Designing a minibinder against an Enterococcus phosphoribosyltransferase domain-containing protein

Target sequence: MLNNRALFEYSDGFQEWIEFFKFKGDYQRRFAFSTELKEALSAYPHYTICPLPLSEERFGDRGFNQVSACLDAAGVTYFPLLKRKRHDTPQAGKKREERLQLQQPFEMAPDGKKMRASKVLLVDDVYTTGRTLFHAADCLLENGFTTVKSLTFAR

Starting binder, 65 residues: MTIDELQAETNRLQAILVKEAPPEVQPGFDWSEDDAEKFKSEEGKELFRKFMRLYEELFDKLAAQ

Backbone model:
Amino acid sequence: MLNNRALFEYSDGFQEWIEFFKFKGDYQRRFAFSTELKEALSAYPHYTICPLPLSEERFGDRGFNQVSACLDAAGVTYFPLLKRKRHDTPQAGKKREERLQLQQPFEMAPDGKKMRASKVLLVDDVYTTGRTLFHAADCLLENGFTTVKSLTFAR
Amino acid sequence: MTIDELQAETNRLQAILVKEAPPEVQPGFDWSEDDAEKFKSEEGKELFRKFMRLYEELFDKLAAQ
Repeated sequence: MLNNRALFEYSDGFQEWIEFFKFKGDYQRRFAFSTELKEALSAYPHYTICPLPLSEERFGDRGFNQVSACLDAAGVTYFPLLKRKRHDTPQAGKKREERLQLQQPFEMAPDGKKMRASKVLLVDDVYTTGRTLFHAADCLLENGFTTVKSLTFAR
Repeated sequence: MTIDELQAETNRLQAILVKEAPPEVQPGFDWSEDDAEKFKSEEGKELFRKFMRLYEELFDKLAAQ
């Protein structure tokens, strides 16, 4: 089980924030809890901060990665060690391949391939089942990282 | 510089650069050394180049742990 910490409970207030920020694209809300985020990160000295990536598809729709935007607003240096796998071409066994892709949606980004042994803190906006974070952690561990934890804005 | 010092200084510079960056310079993942030339002032360019240099040093030290 991945060691995860959440800043907040998933409250009505947090749900409103995520609705406007993530789904309505209200970019100014990226500053909403910069102080709390910085304070939580102080518990992870010498961890490499790695936000979960958006797919290129989702980035095109939203125009920004919600996690990295909040890290930027907080003045937190982070490293994009992972990227999402691209979808295959439409003609090849799409439903079967979609299921297989969902088993491990991540691969190492170029910077992640250069980093050998390190402690990584994965950052994401909401912890639900933990499946996405678990897959991201598996990718890192399979590629030479030694310690992986996660921090989310809510749970 | 130590990891702690690099983290503090890169955090400080990033906070300035994110607020000062022109629309053509996306914050976060996509910064490259070439993006320095997109800043309008020489001060902005110098701060950006310093950030990228220290970011690379921080990456190298974290990777060596």

The site centres on the target loop from G75 to P80, flanked by H46, acidic D72 and D111, K114 and M115. The binder's first helix makes hydrogen bonds around target T77, while its fourth covers target F79. All structures here are predicted, and every outcome is computed from them rather than measured. Each trial mutates the incumbent, the best design so far, and "position" always refers to the binder.

What happens with Q to K at position 14 and F to R at position 59?

Result: The pair outperforms the start in silico and becomes the incumbent. In helix 1, lysine trades hydrogen bonds to target D72 and T77 for a D72 salt bridge. In helix 4, arginine still lies against target F79 and M115 and pairs with D111, despite positive K114 nearby. Complementing the acids plausibly helps, though neither mutation is isolated.

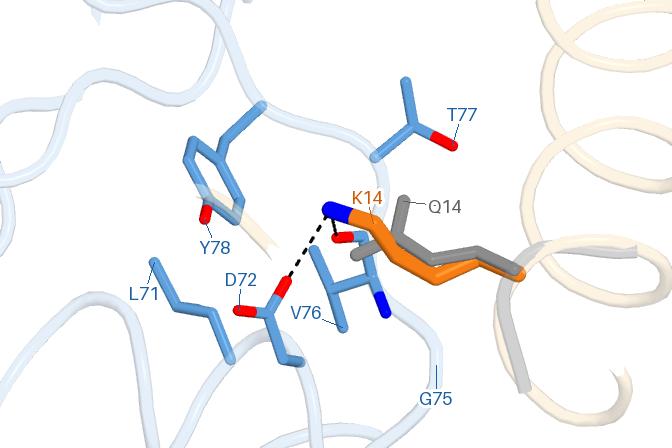
Q to K at position 14 near target D72 and V76, with the old side chain gray, the new orange and the target blue. The close-ups each come from a single predicted structure, whose polar contacts are dashed; the description keeps to bonds found in a majority of the models.

What about N to D at position 11 and Y to R at position 55?

Result: The predicted effect is positive, and both are kept. Aspartate preserves helix 1's hydrogen bonding to target T77. Arginine, like tyrosine, covers target T77 and F79 and bonds to the Y78 backbone, but adds a salt bridge to D111, a possible source of the gain.

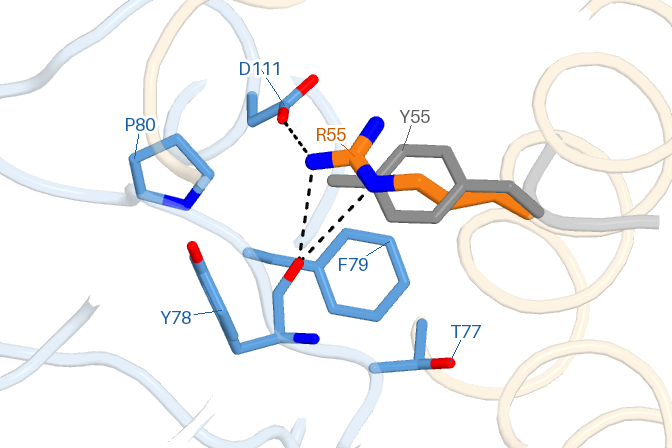
Y to R at position 55, beside target Y78, F79 and D111.

How do I to K at position 3 and K to H at position 14 fare?

Result: They underperform badly in silico and are dropped. The variant cannot be placed reliably, so its contacts are unknown. Isoleucine rests on target H46 in the incumbent, and a mostly neutral histidine would probably forfeit the salt bridge to target D72.

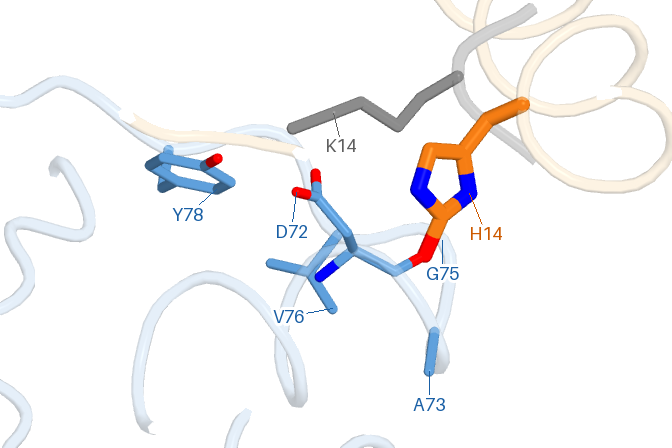
K to H at position 14, near target D72 and V76.

What follows from K to M at position 14, G to Y at 28, F to D at 29 and R to M at 59?

Result: A much weaker binder is expected, with no dependable pose, so the incumbent stays. Methionines cannot form the salt bridges to target D72 and D111, and aspartate replaces a ring touching target P80. Any of the four could contribute.

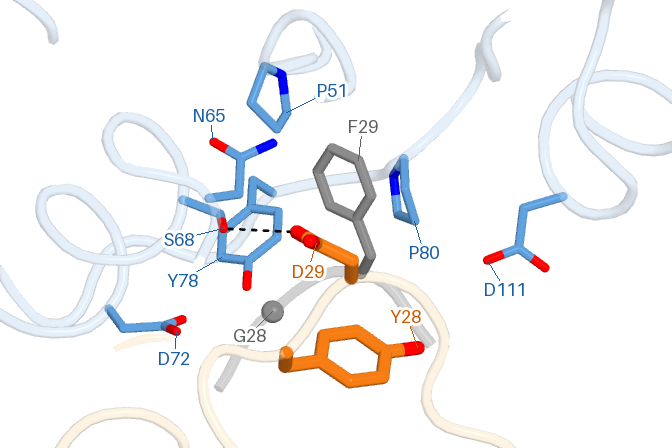
G to Y at position 28 and F to D at 29, with target D72, Y78 and P80.

And K to E at position 14, P to R at 27, F to Y at 29 and R to Y at 59?

Result: The predicted effect is strongly negative, the placement is uncertain, and none is kept. Glutamate may repel target D72, while the other mutations alter residues touching target Y27, P80 and F79.

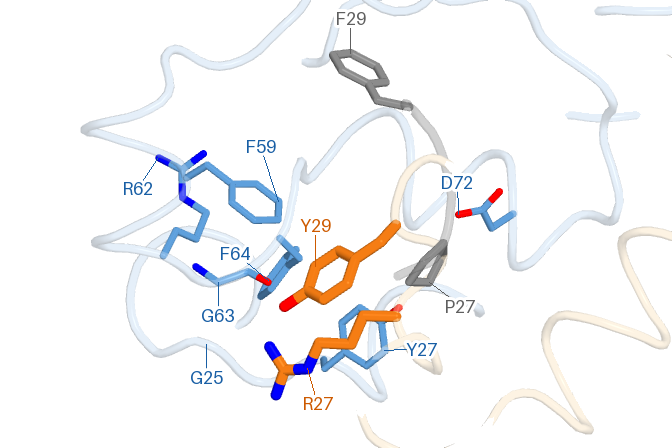
P to R at position 27 and F to Y at 29, overlaid on the earlier pose near target Y27 and F64.

What do R to I at position 59 and Q to Y at position 65 do?

Result: This variant heavily underperforms in silico and is discarded, its pose unresolved. Isoleucine cannot pair with target D111, and the terminal glutamine's hydrogen bond to the target H46 backbone may also go.

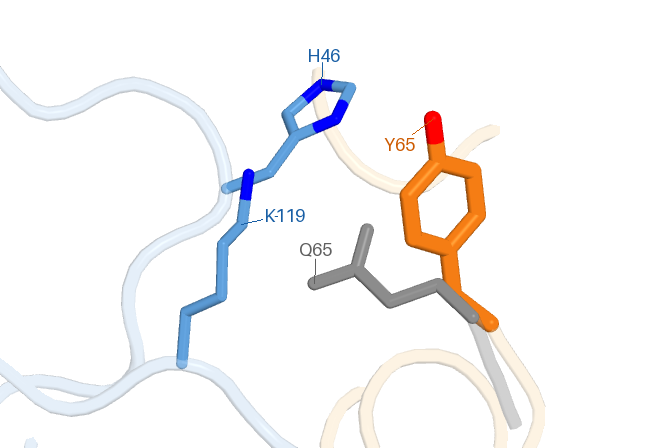
Q to Y at position 65, overlaid on the earlier pose near target H46 and K119.

What if M to V at position 52 accompanies R to F at position 59?

Result: Far weaker binding is expected, without a trustworthy pose, and the incumbent holds. Position 52 has no stable target contact in the incumbent. Phenylalanine gives up the charge facing target D111, yet the starting design accommodates it, so contacts do not fully explain so large a drop.

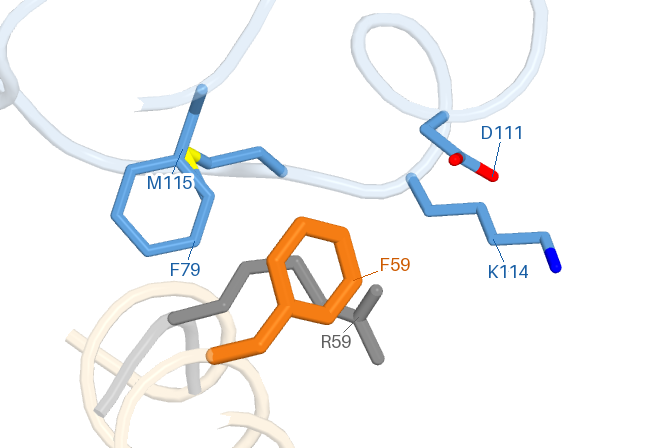
R to F at position 59, among target F79, D111 and M115.

How about Q to F at position 7 and R to Q at position 55?

Result: The predicted effect is sharply negative, so both are rejected. No reliable complex emerges. The original glutamine only grazes target H46 and Y47, whereas arginine bridges to target D111, making its loss a plausible cause.

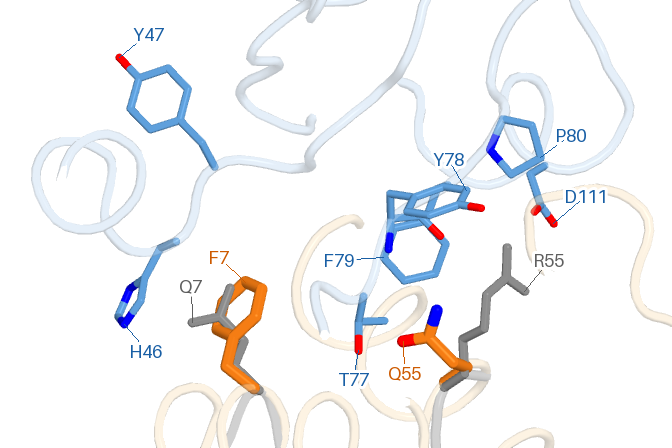
Q to F at position 7 and R to Q at 55, overlaid on the earlier pose near target Y47, T77 and D111.

What comes of D to E at position 11 and R to K at position 55?

Result: The design underperforms in silico and is set aside. Glutamate reaches target K38 but loses the hydrogen bonds to T77. Lysine keeps the target Y78 backbone bond but misses D111. Charges are unchanged, suggesting that length and geometry matter.

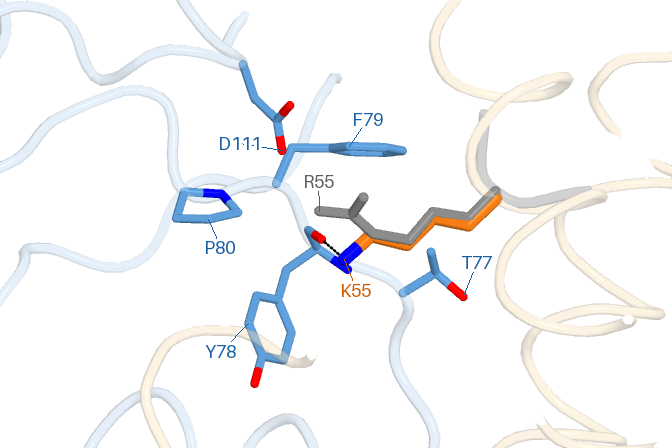
R to K at position 55, beside target Y78 and D111.

What about F to P at position 29 and R to L at position 55?

Result: This is expected to be a weaker binder, and the incumbent remains. Proline in the binder's loop still touches target P80, but neighbouring binder G28 loses its backbone bond to target D72. Leucine retains only target F79, lacking the polar groups to engage Y78 and D111.

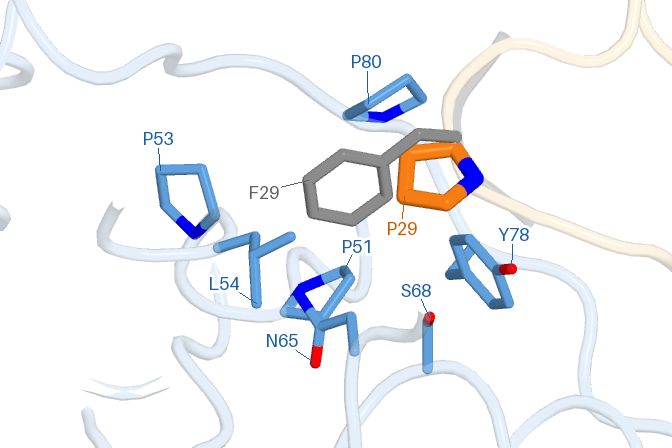
F to P at position 29, near target Y78 and P80.

What happens with Q to Y at position 7, G to Y at 28, W to Y at 31 and D to S at 34?

Result: The variant greatly outperforms the incumbent in silico and replaces it. Binder Y7 bonds to the target Y47 backbone and rests on target T77. In helix 2, binder Y28 exchanges backbone bonds to target D72 and Y78 for packing against target F59. The binder's loop residue Y31 now engages that same D72 and Y78, where tryptophan had no lasting contact. Position 34 stays off the interface. The broader footprint probably helps, but no single mutation can be credited.

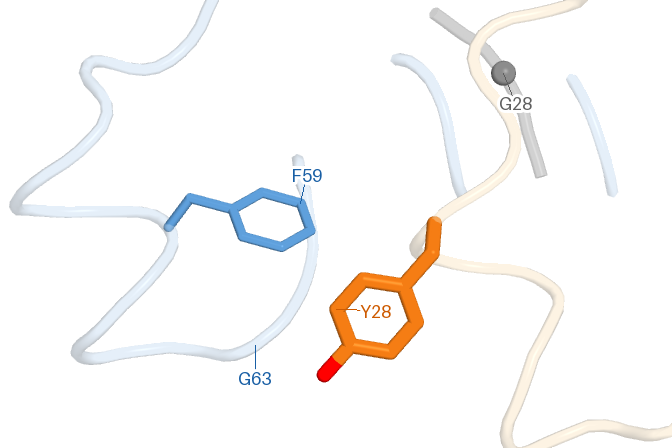
G to Y at position 28 near target F59 and G63, with the old binder overlaid on the new pose.

How do K to Q at position 14, P to M at 27, R to I at 59 and A to Y at 63 fare?

Result: Much weaker binding is predicted, with no credible placement, and all are dropped. Glutamine removes the charge facing target D72. Packing on target Y27, F64, F79 and M115 may suffer too.

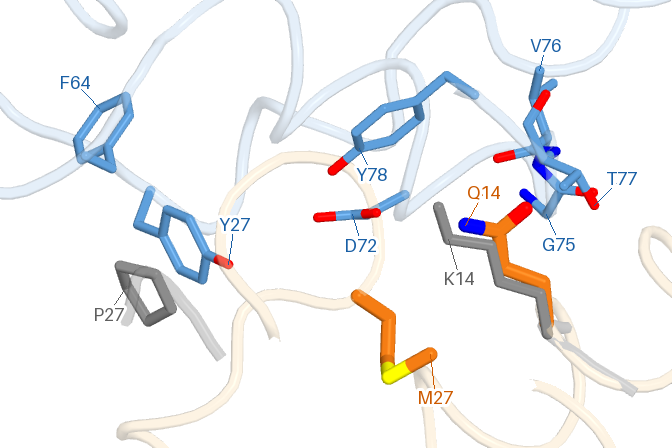
K to Q at position 14 and P to M at 27, overlaid on the earlier pose near target Y27, F64 and D72.

And L to F at position 62 with A to M at position 63?

Result: The predicted effect is large and negative, so neither is kept. Leucine nestles among target H46, T48, F79 and M115. In the variant the binder shifts, and neither new residue holds a contact, suggesting that this end of helix 4 cannot accommodate the combined bulk.

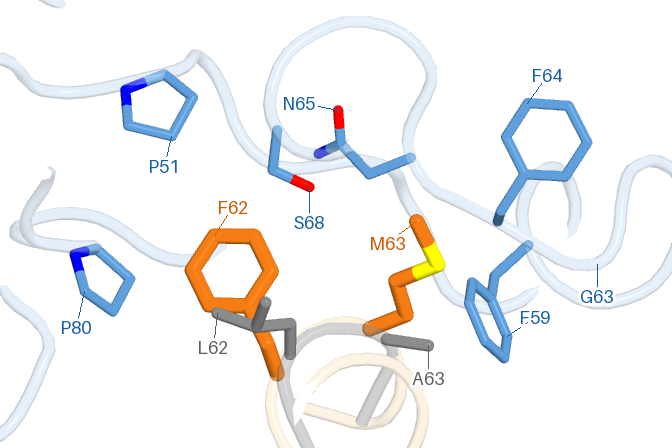
L to F at position 62 and A to M at 63, with target F59, F64 and P80 and the old binder overlaid on the new pose.

What do V to A at position 18 and R to Y at position 59 do?

Result: They underperform by a wide margin in silico, leaving the incumbent in place. Alanine loses valine's contact with target D72. Tyrosine keeps target F79 and M115 and adds L81, K114 and a bond to the D111 backbone, while binder E56 pairs with target K114. These contacts do not readily explain the decline.

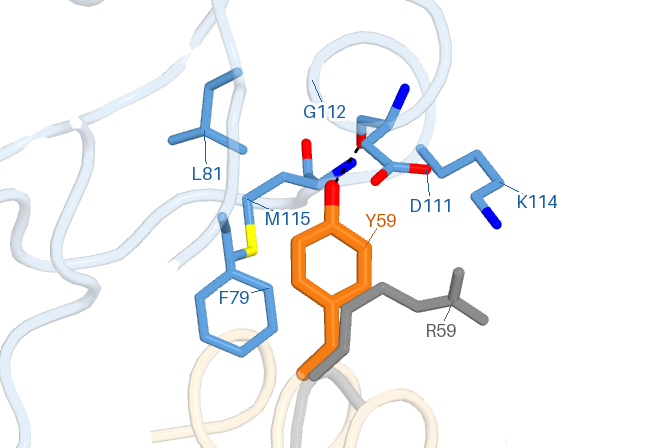
R to Y at position 59, among target F79, L81, D111 and M115.

What follows from D to T at position 4 and Y to N at position 7?

Result: A far weaker binder is expected, and the pair is discarded. Threonine keeps the hydrogen bond to target H46, but asparagine loses tyrosine's hold on target Y47 and T77, making position 7 the likelier cause.

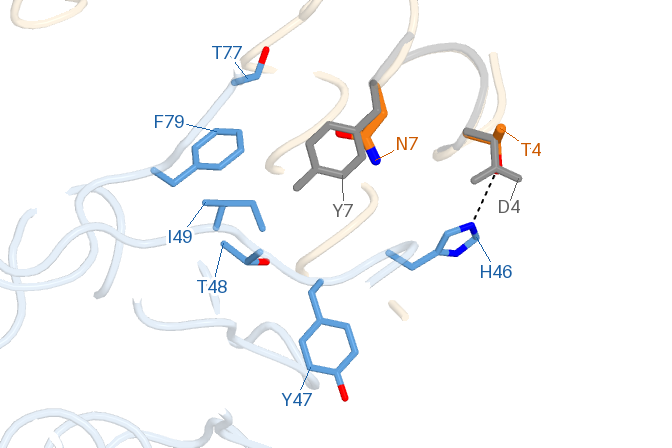
D to T at position 4 and Y to N at 7, near target H46, Y47 and T77.

What about Q to R at position 26, P to W at 27, R to N at 55 and L to E at 58?

Result: The variant severely underperforms in silico and is rejected, its pose uncertain. Arginine may repel target R30, glutamine's hydrogen-bond partner. Asparagine cannot form a salt bridge with target D111, and glutamate would bring a charge against target F79.

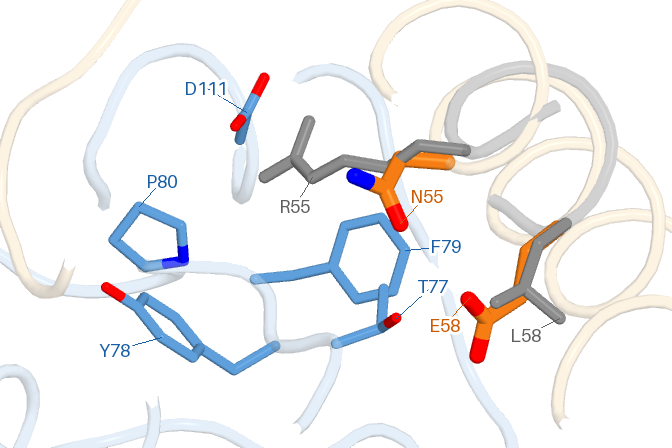
R to N at position 55 and L to E at 58, overlaid on the earlier pose near target F79 and D111.

The best design carries the mutations of the first, second and eleventh trials, giving binder Y7, D11, K14, Y28, Y31, S34, R55 and R59. It is expected to bind far more strongly than the start.

Final binder: MTIDELYAETDRLKAILVKEAPPEVQPYFDYSESDAEKFKSEEGKELFRKFMRLREELRDKLAAQ

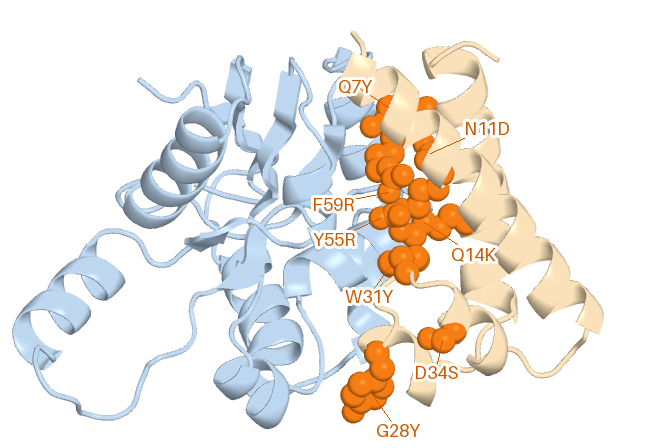
The final complex, with the target pale blue, the binder pale orange and side chains that differ from the start as orange spheres.

The predictions favor positive side chains facing the target's acids: lysine at position 14 for D72, and arginine at 55 for D111. Arginine also stays at 59, although in the final model it packs against target F79 and M115 without a salt bridge. They favor a short hydrogen-bonding residue at 11 for target T77, tyrosines at 7, 28 and 31 to widen the interface, and leucines at 58 and 62 over target F79. They disfavor combinations that remove the charge at 14, replace either arginine (even with lysine at 55), shrink position 7 or enlarge 62 and 63. Every trial combines mutations, so these individual preferences remain inferences.